The target is a DUF2249 domain-containing protein from Rhodopseudomonas, and the sequence used here may be just one domain of it.

Target sequence: MLLGMKQQQLVPSIDVRTLPRSSRHPTVFSLFDQLAPGHSLELLSDHDPRPLRYLFDVRRTASFHWDYLQAGSTVWRVRIRKLAGASDSAAAAG

The binder is a 77-residue helical minibinder that starts as: KKKIKRKMKKMAKNFGKKYGKRAGKELKKVFKRIMKEEEDDDDDDEDEYYERILQRIYVYLYEKYGVDDEEFEKLLQ

The site on the target includes a helical stretch bearing R21 and H25, a loop from D46 to P49, and a helix from R50 to R59. It mixes positively charged arginines with the largely nonpolar surfaces of P51, Y54, L55 and V58. The starting binder faces it with helices 3 and 4 and the loop between them. All structures and changes in binding described here come from computation, and none has been checked by experiment.

Each variant is made from the current lead, initially the starting design, and compared with it. Mutations are always in the binder.

## Variant 1

D41->R + D69->E + E73->Y changes one position in helix 2 and two in helix 4. D41 has no lasting target contact, D69 hydrogen-bonds to target H25 and touches H47 and P51, and E73 forms a salt bridge with target R50.

Predicted affinity falls. The model cannot place this binder reliably, so its new contacts are unknown. Tyrosine cannot keep the salt bridge, which may contribute.

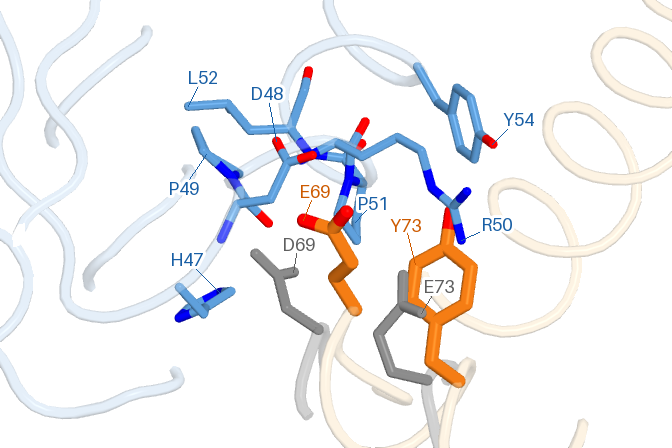
D69->E + E73->Y overlaid on the lead's pose near target H47, R50 and P51, with old side chains gray, new ones orange and target residues blue. The close-ups each come from a single predicted structure, whose polar contacts are dashed; the discussion ignores those that don't recur across predictions.

## Variant 2

D40->E + D69->E + E73->Y alters the same neighbors of target H25 and R50, along with D40, a helix 2 residue outside the interface.

This is a poorer predicted binder, with an uncertain pose. Suspicion falls on the shared helix 4 pair, though neither mutation is tested alone.

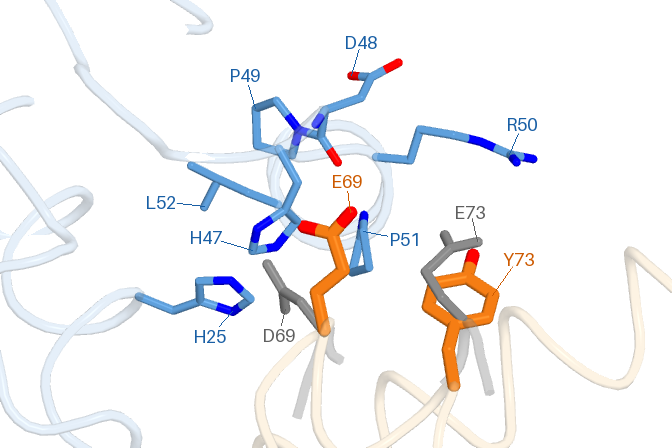
D69->E + E73->Y with target H25, H47, R50 and P51.

## Variant 3

D44->I + I57->A + E71->D changes residues in a loop, helix 3 and helix 4, none in steady contact with the target.

The variant underperforms in silico and lacks a dependable placement. Contacts do not explain this, although trimming an isoleucine to alanine could loosen the binder's own packing.

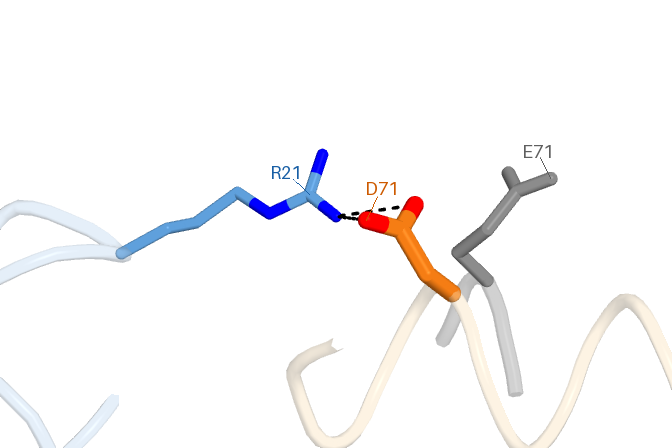
E71->D beside target R21.

## Variant 4

R22->K + E73->Y combines a conservative swap at a non-contacting helix 2 position with replacement of the glutamate that pairs with target R50.

Predicted binding is weaker, and the docking is unresolved. In this setting, tyrosine apparently does not make up for the lost charge pair.

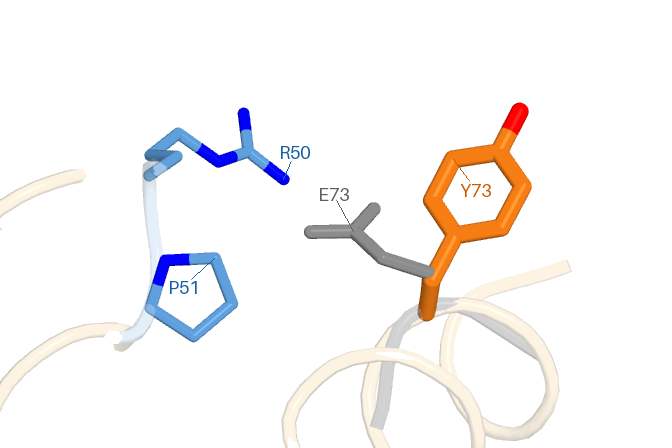
E73->Y superimposed on the lead's pose, near target R50 and P51.

## Variant 5

Q55->E + Y58->L + V59->L reworks the middle of helix 3. Q55 hydrogen-bonds to the backbone of target Y54 and touches Y54 and V58. Binder Y58 lies against target H25, P51, Y54 and L55, while V59 meets target V58.

The result is expected to be a weaker binder, and no clear pose emerges. Leucine may cover less surface than the tyrosine ring, and a glutamate at 55 could be repelled by target D57. The starting design remains the current lead.

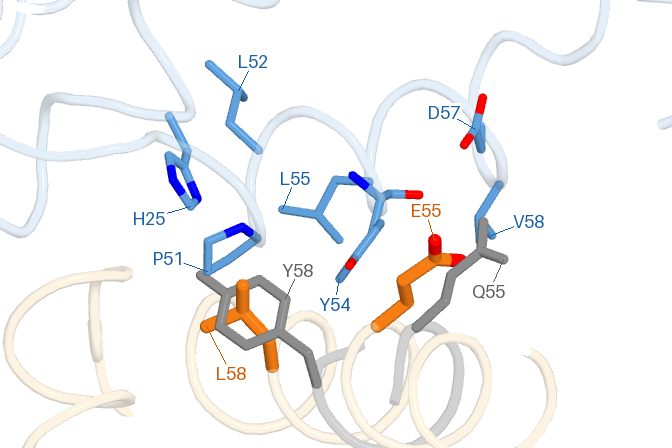
Q55->E + Y58->L among target H25, P51, Y54, D57 and V58.

## Variant 6

Y60->F + E71->D + E73->Y spans helices 3 and 4. Neither Y60 nor E71 holds a steady target contact, and E73 pairs with target R50.

Predicted affinity rises sharply, and this becomes the current lead. D71 forms a salt bridge with target R21, while Y73 rests against target H47 and P51 and hydrogen-bonds to the backbone of D48. Binder D69 also gains a hydrogen bond to target H47. F60 stays out of the interface.

Aromatic rings suit histidine and proline surfaces, and the shorter acid may position its charge better. Yet E71->D and E73->Y have each appeared in poorer variants, so the gain seems to depend on the combination, possibly including an internal effect of F60.

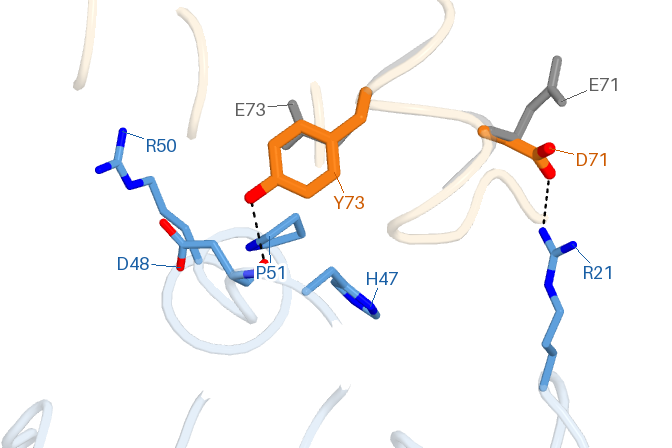
E73->Y + E71->D with target R21, H47, D48, R50 and P51.

## Variant 7

Q55->K + E63->D changes two helix 3 residues. In the current lead, Q55 touches target Y54, and E63 forms a salt bridge with target R59.

The variant is a better predicted binder and takes over as the current lead. K55 lies along target Y54, D57 and V58 and forms a salt bridge with D57, while D63 keeps the link to R59. Lysine is the likelier contributor, since its hydrocarbon stem can cover nonpolar surface while its tip reaches the acid.

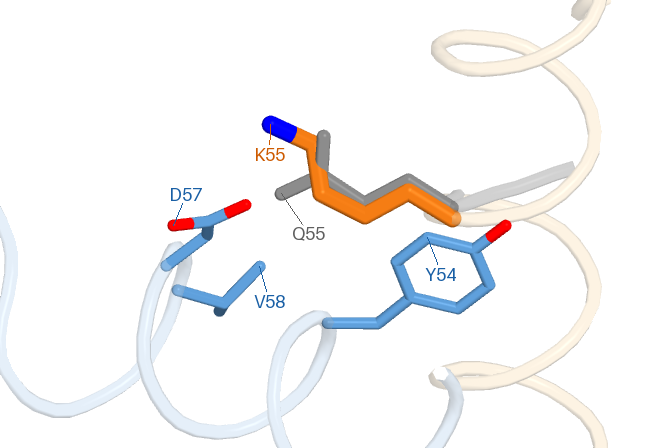
Q55->K next to target Y54, D57 and V58.

## Variant 8

D42->G + D63->E + D69->E changes a non-contacting loop residue, restores glutamate opposite target R59, and lengthens D69, which hydrogen-bonds to target H25 and touches P51.

Predicted binding is stronger, and all three mutations pass into the current lead. E69 touches target H25, H47, P49 and P51, with hydrogen bonds to H47 and the backbone of L52. E63 still pairs with target R59, and G42 makes no steady contact.

The extra methylene plausibly lets E69 reach further into the site. The same mutation appears in variants 1 and 2, so any benefit probably depends on the surrounding sequence.

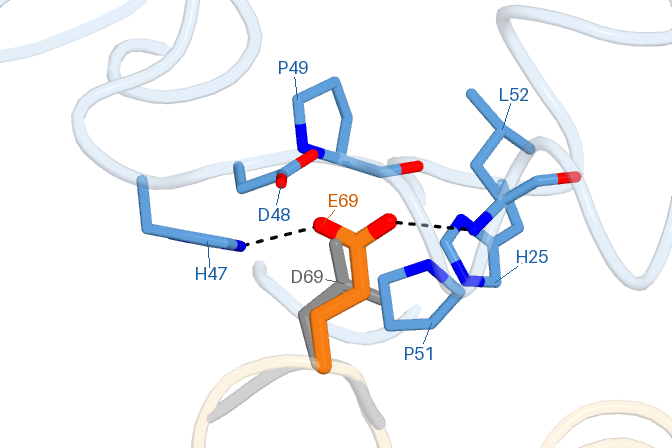
D69->E among target H25, H47, P49, P51 and L52.

## Variant 9

F31->L + E48->A + K55->Q changes two residues outside the interface, in helices 2 and 3, and the lysine that touches target Y54 and pairs with D57.

Predicted affinity falls steeply, with no trustworthy pose. Glutamine cannot form the salt bridge, and shrinking F31 might also disturb the binder's fold.

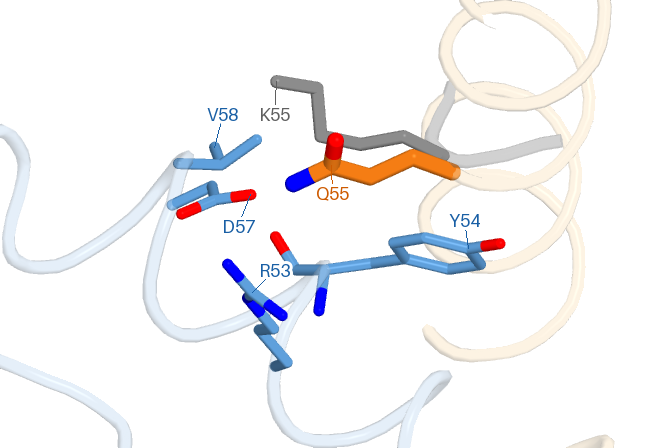
K55->Q overlaid on the lead's pose, near target Y54, D57 and V58.

## Variant 10

K5->R + D43->S affects helix 1 and a loop, where neither residue has a lasting target contact.

Predicted binding is essentially unchanged, so the current lead stays. The new side chains also sit clear of the target, which probably explains the tolerance.

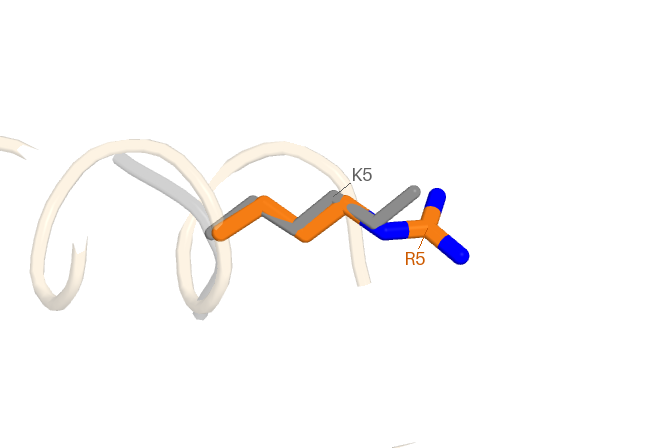
K5->R, with no target residue near enough to draw.

## Variant 11

F31->L + D41->R + K55->Q joins two helix 2 mutations outside the interface with replacement of the lysine paired with target D57.

This is a much poorer predicted binder, and its placement is uncertain. It shares both F31->L and K55->Q with variant 9, so their effects remain entangled.

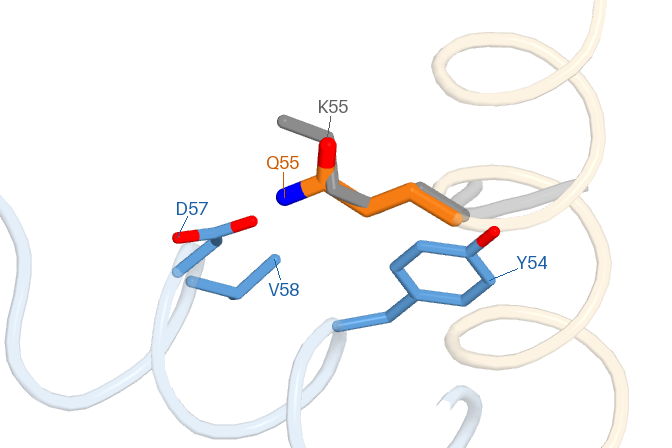
K55->Q beside target Y54, D57 and V58.

## Variant 12

E46->D + K55->Q shortens a non-contacting acid in helix 3 and removes the charge facing target D57.

The variant underperforms badly in silico and does not settle into a reliable pose. With F31 intact and only a mild companion mutation, losing the lysine becomes the likelier cause.

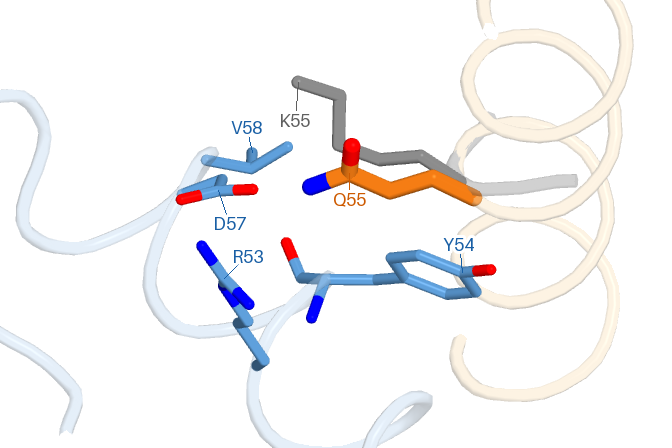
K55->Q laid onto the lead's pose, with target R53, Y54, D57 and V58.

## Variant 13

K55->H + E69->D + Y73->L alters three contact residues. K55 pairs with target D57, E69 hydrogen-bonds to target H47 and the L52 backbone, and Y73 touches target H47, D48 and P51.

Predicted binding is far weaker, with the docking left in doubt. Histidine is mostly uncharged, aspartate has less reach, and leucine lacks the hydroxyl that could bond to the backbone of target D48. Any of these could matter.

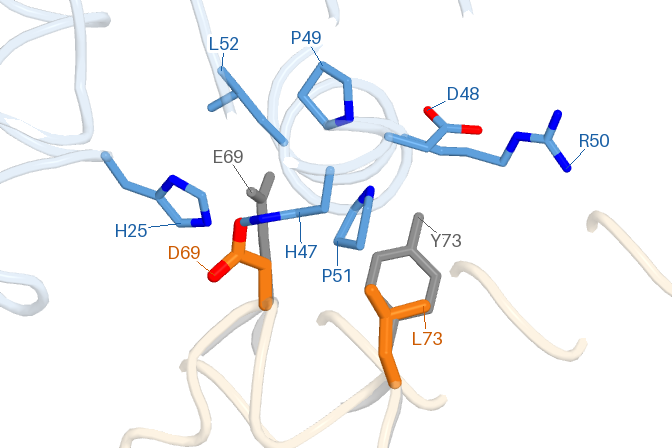
E69->D + Y73->L superimposed on the lead's pose, near target H25, H47, D48 and P51.

## Variant 14

E51->Q + K55->R + E69->R changes E51 in helix 3, which pairs with target R50 and hydrogen-bonds to Y54. It also replaces the partner of target D57 and the glutamate nestled against target H47 and P51.

The design is expected to be a much weaker binder, and it cannot be placed with confidence. Position 55 keeps its charge, but two acids are lost near an arginine-rich surface, and R69 may be too bulky.

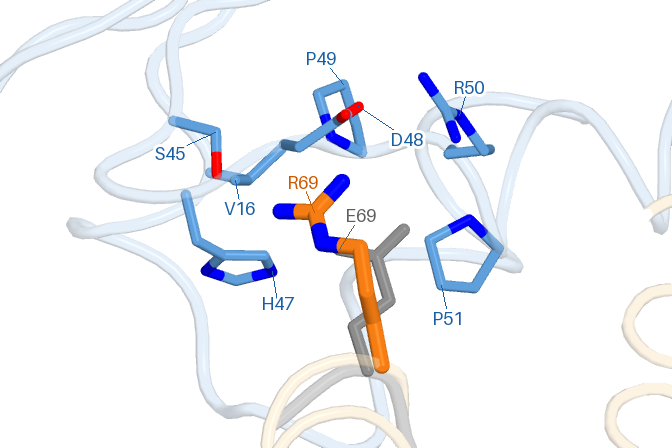
E69->R overlaid on the lead's pose, near target H47, P49, R50 and P51.

## Variant 15

I34->L + K55->Q swaps a non-contacting helix 2 residue for its isomer and replaces the lysine lying against target Y54 and D57.

Predicted affinity drops a long way, and the pose is unreliable. K55->Q is the common thread in variants 9, 11, 12 and 15. Glutamine served in earlier leads, but this sequence appears to depend on lysine.

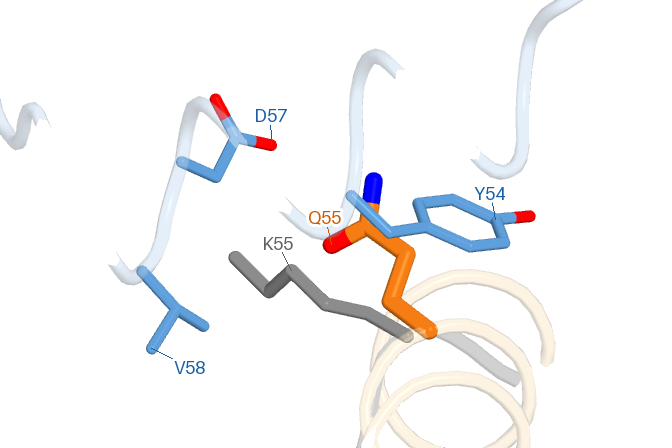
K55->Q laid onto the lead's pose, beside target Y54, D57 and V58.

## Variant 16

K9->R + R22->K exchanges basic residues in helices 1 and 2, both outside the interface.

The variant performs about as well in silico as the current lead, which is kept. Neither new residue engages the target, and charge is preserved. This tolerance of R22->K suggests that E73->Y was the more likely difficulty in variant 4.

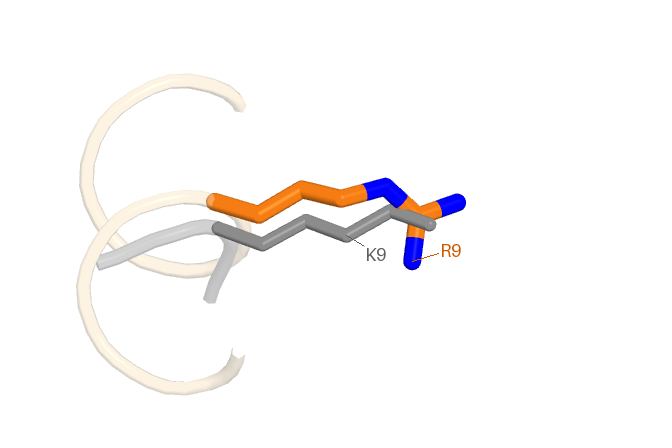
K9->R, with no target residue close enough to show.

## Variant 17

E51->K + Y58->E reverses the charge facing target R50 and replaces the tyrosine that hydrogen-bonds to target H25 and covers P51, Y54 and L55.

Predicted binding is much weaker, and no credible pose is found. Lysine would probably repel target R50, while glutamate would put a charge against a mostly nonpolar patch.

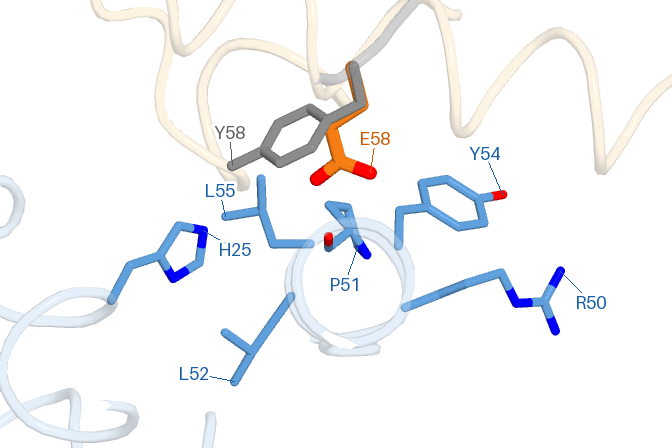
Y58->E superimposed on the lead's pose, among target H25, P51, Y54 and L55.

## Variant 18

E51->T + V59->L + F72->R changes the partner of target R50, the valine touching target L55 and V58, and the helix 4 phenylalanine resting against target P51.

This is a far poorer predicted binder, with an undetermined placement. Threonine cannot form the salt bridge, leucine may crowd its neighbors, and arginine seems ill suited to replace a ring against proline.

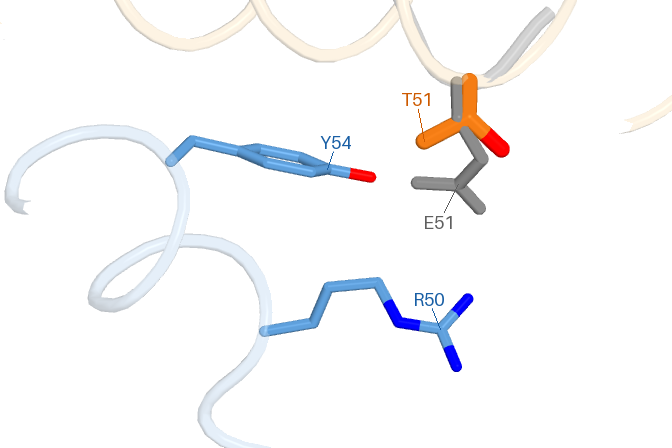
E51->T overlaid on the lead's pose, near target R50 and Y54.

## Variant 19

E51->I + E70->R replaces two acids. E51 engages target R50 and Y54, while E70 in helix 4 pairs with target R21 but also lies near the like charge of target D46.

Predicted affinity falls markedly, and the model gives no firm pose. Any relief near target D46 is probably outweighed by losing both salt bridges and setting an arginine against target R21.

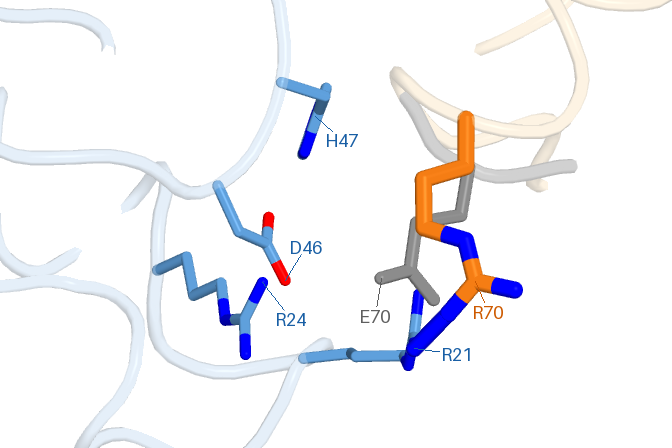
E70->R with target R21, R24, D46 and H47.

## The resulting design

The best design overall is variant 8, which carries D42->G + Q55->K + Y60->F + D69->E + E71->D + E73->Y relative to the start. It is a far better predicted binder than the starting design, and its interface is modelled with confidence.

Final sequence: KKKIKRKMKKMAKNFGKKYGKRAGKELKKVFKRIMKEEEDDGDDDEDEYYERILKRIYVFLYEKYGVDEEDFYKLLQ

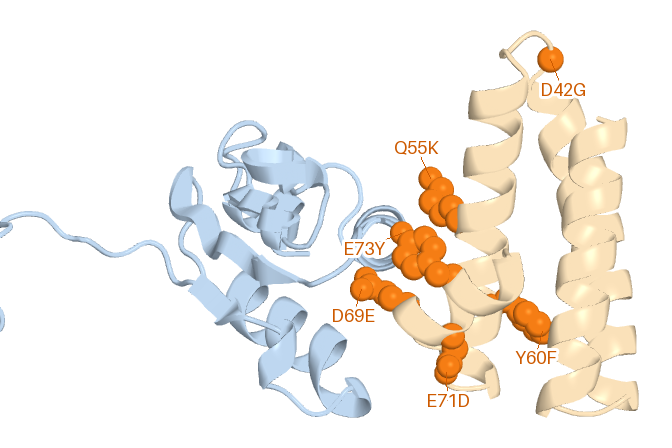
The whole final complex, with the target pale blue, the binder pale orange and side chains that differ from the start as orange spheres.

## What this target wants

The predictions favor a nonpolar center surrounded by matched charges. On binder helix 3, L54, Y58, V59 and Y62 cover the patch formed by target H25, P51, Y54, L55 and V58. On helix 4, F72 and Y73 present aromatic rings to target P51, and Y73 also bonds to the backbone of D48. Glutamate at binder position 69 reaches target H47 and the L52 backbone.

Around this center, acids meet the target's arginines: binder E51 pairs with R50, either acid at 63 with R59, and D68, E70 and D71 with R21. Binder position 55 favors a positive charge, with lysine reaching target D57.

The predictions argue against replacing K55 with a neutral residue, removing the acid at 51, putting arginine at 69, 70 or 72, or giving up the rings at 58 and 73. These preferences are inferred from combined mutations, and those at 69, 71 and 73 appear to depend on context. Conservative swaps away from the interface can leave predicted binding unchanged, but the binder's own hydrophobic residues deserve caution even when they never touch the target.